Tuning a nanobody against the HicA toxin

The target, the HicA toxin of a Bacillota toxin-antitoxin system: MSGKEKLLAKLLAKPMPKDFTKQQLDSLMSKCGCIKMAGGRGSSIKYIYRINAHTTKKLIFDEPHPGNNLYSYQIEKVIEFLKSIGQLD

The starting nanobody: QVQLVESGGGLVQAGGSLRLSCAASGIDSEAAAMAWYRQDPGKQRALVARIYGDSYMKYDDSVKGRFTISRDNAKNTVHLQMNSLKPEDTAVYYCNAFDYAYGVEYWGQGTQVTVSS

A model of the two together, with the target as the first chain:
């Protein structure tokens, strides 16, 4: 099982993980072919995925505070994004 | 001890259907990422389909629209419904479980699927 698939299994666990970190998200998104972008001012996390020469999909949310673990709604946004780029069916 | 037991393989004509079953014991299939892999001679096992916790799924592109993975939590069983079978679907199919909490992966012994033209 690949590193990408292990991260997906954690992200998609039941119950929803409380210890999915920003670093794990960065690793997962990179393995899914996403590019991390500088968020606007300081506190945003942004990823893009290129569908074709003219179209990208974007994932944006505020960094979790305090600590490094994603909130439940952020995990839900990541899941929806992964579906939109074909990583889940 | 964890055990995964595959069944439902066999010989079928192209265009036909098979339903594979994986009975899990010693592990709660609902708490694991469950998958079907295939192995061709001399090759590494390749993912066919995976089902995650709340029924999120991923399929290999070659089987989308033809194969369906599902989970029966009451029977602690995972299924692969294989429709519109092609000769290139011929392989040994393995059940796989990944327990994220312990980071452990389990494998069944495999079931042969043979699709004749």
């Amino acid at each position: 099982m690949s590193g990408k698939e292990k991260l997906l299994a954690k992200l998609l666990a039941k119950p929803m993980p409380k210890d999915f970190t920003k670093q794990q998200l960065d690793s997962l998104m990179s393995k899914c072919g996403c590019i991390k972008m500088a968020g606007g001012r300081g506190s945003s996390i942004k990823y893009i995925y290129r569908i074709n020469a003219h179209t990208t999909k974007k994932l944006i949310f505020d960094e979790p505070h305090p600590g490094n673990n994603l909130y439940s709604y952020q995990i839900e946004k990541v899941i929806e994004f992964l579906k939109s780029i074909g990583q889940l069916d | 001890q964890v055990q995964l037991v595959e069944s439902g393989g066999g010989l079928v004509q192209a265009g036909g259907s098979l339903r594979l079953s994986c009975a899990a014991s010693g592990i709660d299939s609902e708490a694991a990422a469950m998958a079907w892999y295939r192995q061709d001679p001399g090759k590494q096992r390749a993912l066919v389909a995976r089902i995650y916790g709340d029924s999120y799924m991923k399929y290999d592109d070659s089987v989308k629209g033809r194969f369906t993975i599902s989970r029966d939590n009451a029977k602690n069983t995972v299924h692969l419904q294989m429709n519109s079978l092609k000769p290139e679907d011929t392989a040994v199919y393995y059940c796989n479980a990944f327990d994220y909490a312990y980071g452990v992966e389990y494998w069944g012994q495999g079931t042969q699927v043979t699709v004749s033209s």

The site takes in the target's Met1, the helix carrying Glu5 to Leu12, and the loop that follows. It also includes Ile79 and Lys83 on a later helix and the tail ending at Asp89. The nanobody meets it mainly through its CDR2 and CDR3 loops.

All structures and binding outcomes here come from computation, and none has been measured. Residues are numbered sequentially along each chain, without an antibody numbering scheme. Each mutant is built on and compared with the reference, meaning the best design so far.

1. What do Tyr100→His and Glu105→Lys do together in CDR3? The pair is computed to be strongly unfavorable. In the starting design, Tyr100 lies against target Ala9 and Ala13, and Glu105 against target Met1, but the mutant has no reliable binding pose. A new lysine might be repelled by the target's lysine-rich first helix, though the two substitutions cannot be judged separately.

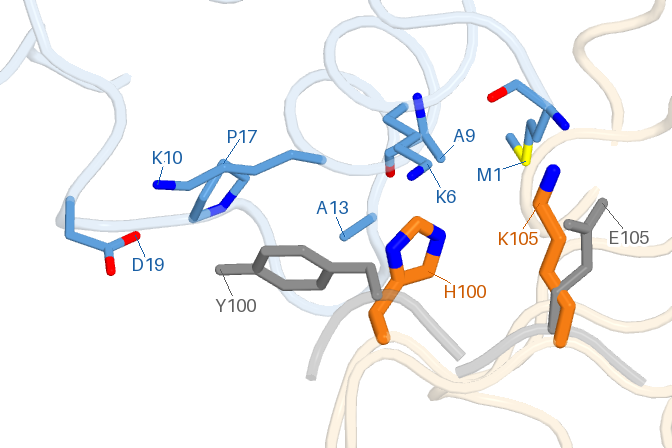
Tyr100→His and Glu105→Lys on the reference pose near target Met1, Ala9 and Ala13, with old side chains gray, new ones orange and target residues blue. The close-ups each come from a single predicted structure, whose polar contacts are dashed; the discussion ignores those that don't recur across predictions.

2. How does the nanobody respond to Arg50→Glu in CDR2 with Phe98→Trp in CDR3? The computed effect is highly unfavorable. Arg50 normally forms a salt bridge with target Glu5 and touches Met1, while Phe98 rests on target Met1, Lys6 and Ala9. With one charge reversed and one ring enlarged, the model cannot place the binder with confidence. Either change could be responsible.

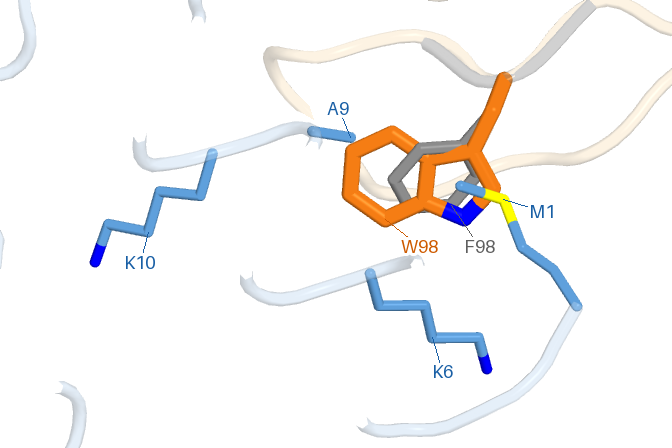
Phe98→Trp on the reference pose, with target Met1, Lys6, Ala9 and Lys10.

3. What about two arginines, Asp54→Arg in CDR2 and Ala101→Arg in CDR3? This mutant is computed to be favorable and becomes the reference. Asp54 had a salt bridge with target Lys14, which Arg54 only grazes, and the binder's Glu30 loses its own bridge to that lysine. Position 101 has no lasting target contact before or after. The contacts do not explain the gain, and neither arginine can be credited alone.

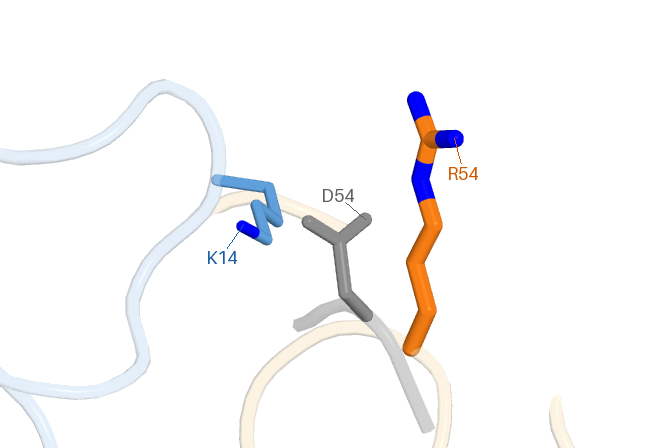
Asp54→Arg beside target Lys14.

4. What does Arg50→Glu do by itself? It is computed to be very unfavorable, and no dependable pose emerges. The substitution removes the positive partner of target Glu5 and puts a second negative charge in its place, so repulsion is a likely cause. This change could account for mutant 2 on its own, which leaves the effect of Trp98 unknown.

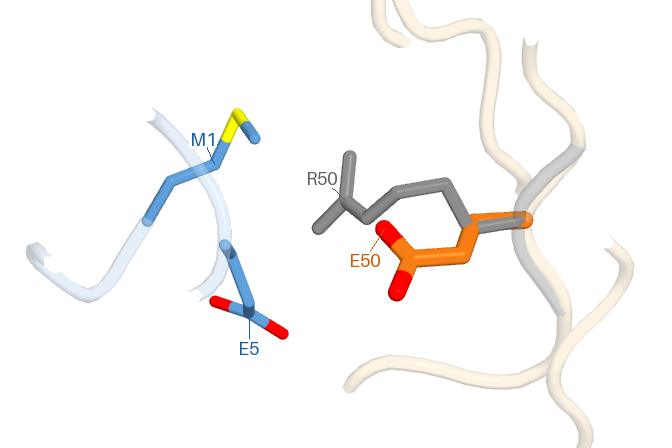
Arg50→Glu on the reference pose, with target Met1 and Glu5.

5. What comes of adding a hydroxyl with Phe98→Tyr? The computation finds it favorable, and Tyr98 is carried forward. The ring still sits on target Met1, Lys6 and Ala9, and the new contacts appear elsewhere. The binder's Glu30 regains its salt bridge with target Lys14, while Arg54 settles against target Leu12 and forms a backbone-to-backbone hydrogen bond with it. The tyrosine may subtly reseat the nanobody, since its hydroxyl has no evident partner.

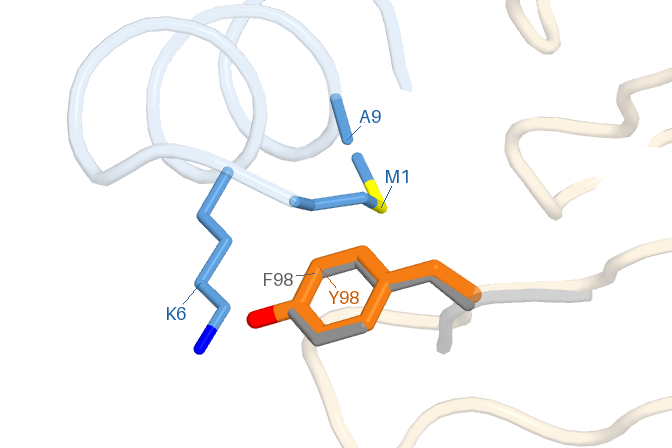
Phe98→Tyr with target Met1, Lys6 and Ala9.

6. How do Ser29→Val in CDR1 and Gly103→Asp in CDR3 fare? Together they are computed to be favorable, and the reference now includes both. Gly103 had no persistent contact, whereas Asp103 forms a salt bridge with target Lys6. Neither serine nor valine at 29 holds on to the target. The new charge pair is a plausible source of the gain, but no mutant separates it from the valine.

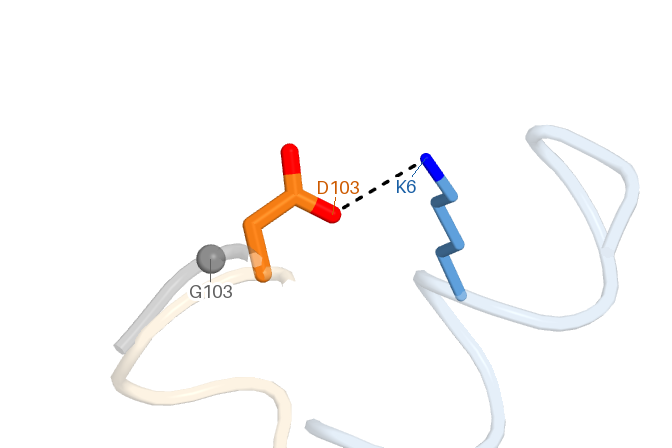
Gly103→Asp beside target Lys6.

7. What happens with Tyr98→Arg? The result is computed to be strongly unfavorable. Tyr98 covers target Met1, Lys6 and Ala9, and with arginine there the binding pose becomes uncertain. Both phenylalanine and tyrosine offer a flat ring to these largely hydrocarbon side chains. Arginine probably suffers from losing that ring and bringing a positive charge close to Lys6.

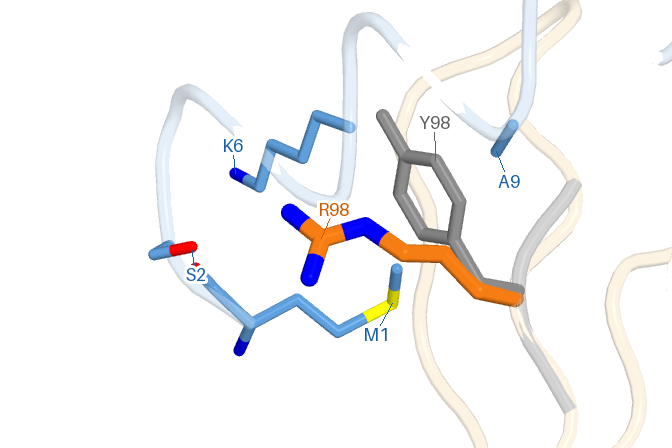
Tyr98→Arg on the reference pose, with target Met1, Ser2, Lys6 and Ala9.

8. Where do Arg50→Pro and Tyr100→Glu lead? They give a large unfavorable change in computed binding, with no trustworthy pose. Proline cannot replace Arg50's salt bridge to target Glu5, and it may distort the binder's strand. Glutamate removes the Tyr100 ring, which in this reference lies on target Lys10 and Ala13. How much each substitution costs is unresolved.

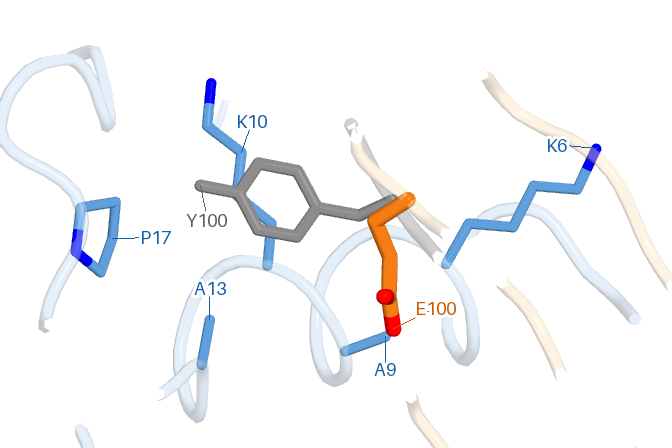
Tyr100→Glu on the reference pose, near target Ala9, Lys10 and Ala13.

9. How does a long, neutral side chain behave in Arg50→Met? It is computed to be unfavorable, though less so than glutamate. Met50 touches target Met1 and Glu5, and the binder's Ala33 gains a contact with target Ala9, but the salt bridge is gone. The ordering of arginine, then methionine, then glutamate suggests that positive charge matters opposite Glu5 and that packing cannot fully replace it.

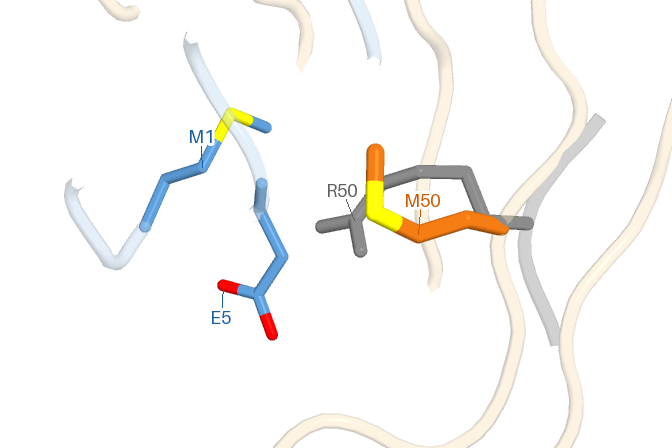
Arg50→Met with target Met1 and Glu5.

10. What is the effect of Tyr100→Arg? It is computed to be about neutral, so the reference keeps its tyrosine. Arg100 lies along target Ala9 and Lys10 instead of Lys10 and Ala13. Elsewhere, the binder's Arg54 adds hydrogen bonds to the backbone of target Leu11 and Ala13 and reaches Met16, while Tyr56 loses touch with target Leu88. Unlike position 98, position 100 accepts arginine in place of a ring.

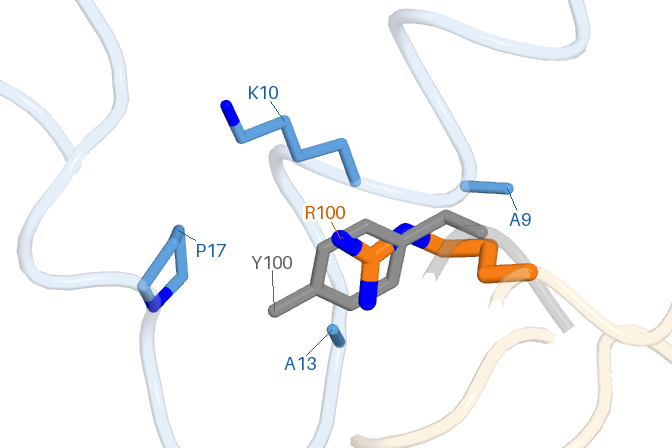
Tyr100→Arg with target Ala9, Lys10, Ala13 and Pro17.

11. What follows when Arg50→Glu is paired with Arg54→Gln? The combination is computed to be highly unfavorable, and the model finds no convincing pose. In the current reference, Arg54 runs along target Leu12, Ala13 and Lys14 and forms a salt bridge with Glu76. The mutant therefore gives up the partners of both target Glu5 and Glu76. Because Glu50 alone is so damaging, this says little about Gln54.

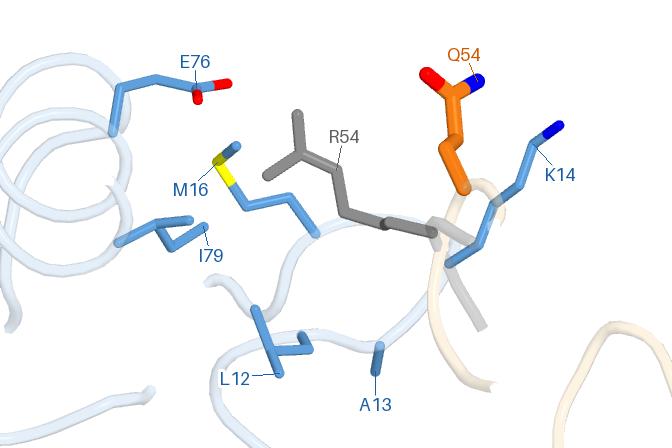
Arg54→Gln on the reference pose, near target Leu12, Ala13, Lys14 and Glu76.

12. How does Tyr56→Ile play out in CDR2? Computed binding is essentially unchanged, and the substitution is not kept. Tyr56 spans target Leu12, Ile79, Lys83 and Leu88, while the shorter isoleucine retains only the two leucines. The binder's Gly53 gains a backbone hydrogen bond with target Leu12, Arg54 trades Ala13 and Lys14 for Ile79, and Tyr52 loses Leu88. A smaller hydrophobic residue seems sufficient here, perhaps because its neighbors adjust.

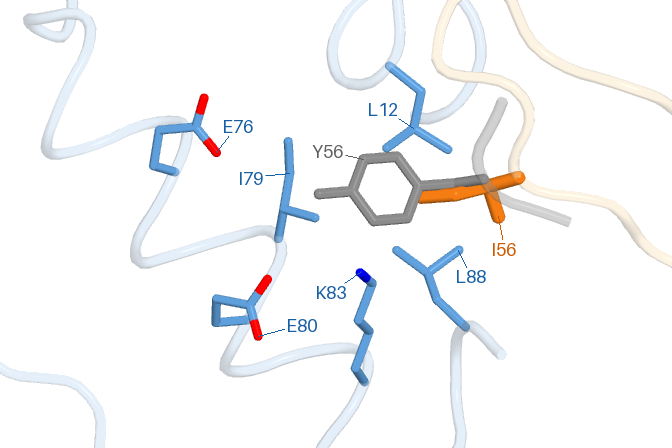
Tyr56→Ile with target Leu12, Ile79, Lys83 and Leu88.

13. What do Met57→Tyr and Tyr59→Lys bring to CDR2? They are computed to be unfavorable. Position 57 keeps its backbone hydrogen bond with target Asp89. Tyr59 had both packed against Asp89 and bonded to it through the binder's backbone, but Lys59 hardly reaches it despite their opposite charges. Among other shifts, the binder's Lys58 loses its hydrogen bond to the backbone of target Gly86. A looser hold on the tail is a likely explanation, although neither substitution is tested alone.

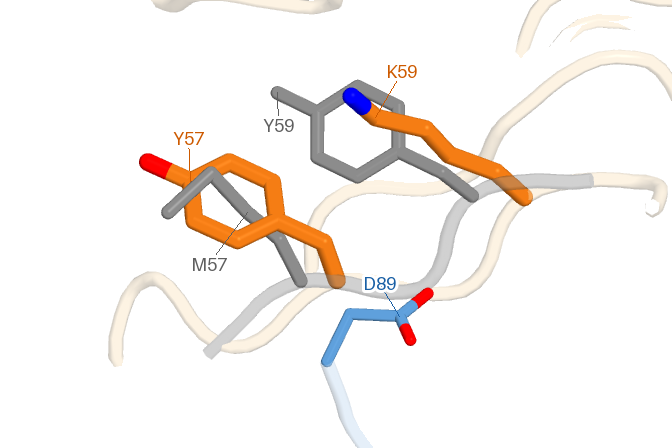
Met57→Tyr and Tyr59→Lys beside target Asp89.

14. What does removing a charge with Glu105→Gln do? The computed effect is roughly neutral, and the reference stands. Glu105 touches target Met1 and, in this reference, hydrogen bonds to its backbone. Gln105 keeps the touch but not the bond, so neither that bond nor the negative charge appears essential.

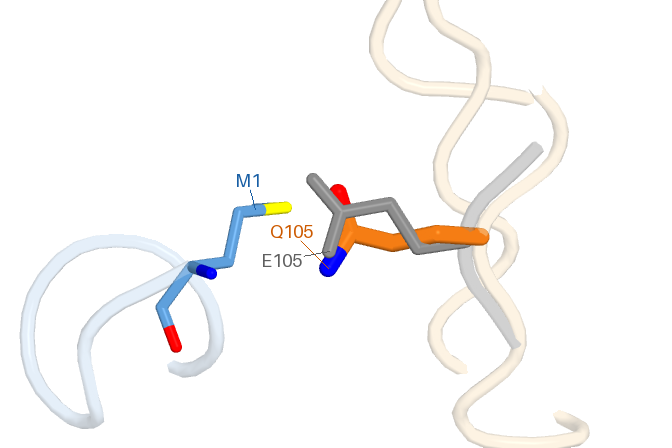
Glu105→Gln beside target Met1.

15. And what of dropping a hydroxyl with Tyr100→Phe? This is computed to make little difference, and tyrosine stays. Phe100 preserves the contacts with target Lys10 and Ala13 and adds Ala9. The hydroxyl seems to contribute little on this part of the helix.

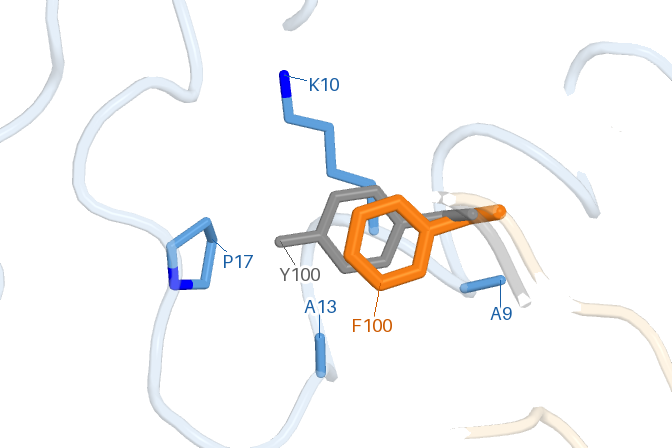
Tyr100→Phe with target Ala9, Lys10, Ala13 and Pro17.

16. How does an aliphatic residue compare in Tyr100→Leu? It too is computed to be about level with the reference and is not adopted. Leu100 keeps target Lys10 but loses Ala13, and the binder's Arg54 picks up target Met16. Tyrosine, arginine, phenylalanine and leucine all lie against Lys10, so some hydrocarbon alongside that lysine may be enough.

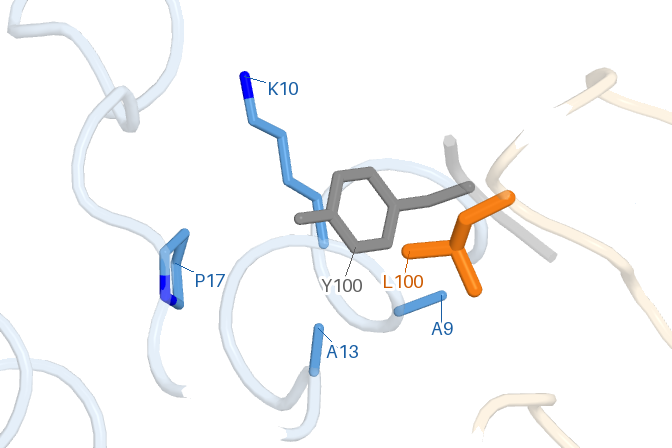
Tyr100→Leu with target Ala9, Lys10, Ala13 and Pro17.

17. What happens in CDR2 with Tyr52→Asn? The substitution is computed to be unfavorable. Tyr52 covers a hydrophobic patch of target Leu8, Ala9, Leu12 and Leu88, and the small, polar asparagine reaches only Leu12. The backbone hydrogen bonds from the binder's Arg54 to target Leu12 and from Met57 to target Asp89 also disappear. Arg54 and Tyr56 find new contacts, but these apparently cannot make up for a ring that fills the patch and may steady the loop.

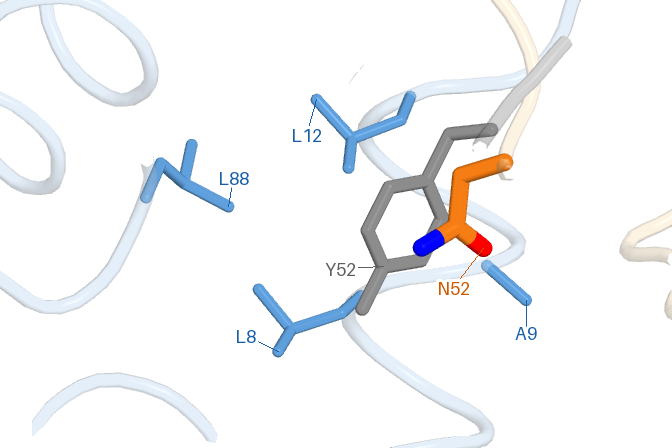
Tyr52→Asn with target Leu8, Ala9, Leu12 and Leu88.

The best design overall is mutant 6, which carries Ser29→Val, Asp54→Arg, Phe98→Tyr, Ala101→Arg and Gly103→Asp. Its computed binding is far more favorable than that of the starting nanobody, and its interface is modelled with confidence.

The final sequence: QVQLVESGGGLVQAGGSLRLSCAASGIDVEAAAMAWYRQDPGKQRALVARIYGRSYMKYDDSVKGRFTISRDNAKNTVHLQMNSLKPEDTAVYYCNAYDYRYDVEYWGQGTQVTVSS

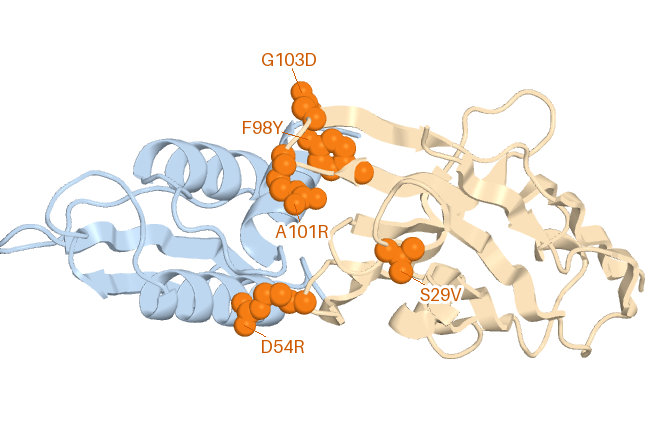
The whole final complex, with the target pale blue, the binder pale orange and the side chains that differ from the start as orange spheres.

So what does HicA want from a binder? The predictions favor arginine at 50 opposite target Glu5, a large ring at 52 over the leucine patch, and an aromatic residue at 98 against target Met1, Lys6 and Ala9, with tyrosine ahead of phenylalanine. They also favor keeping binder residues 57 to 59 as they are, hydrogen bonded to the target's tail.

Around this core, the best model pairs Arg54 with target Glu76, Asp103 with Lys6, Glu30 with Lys14 and Lys64 with Asp89, though none of these bridges is tested in isolation. There is more freedom at 56, which accepts isoleucine, at 100, which accepts phenylalanine, leucine or arginine, and at 105, which accepts glutamine. The predictions argue against neutralizing or reversing the charge at 50, putting arginine at 98, or placing a small polar residue at 52.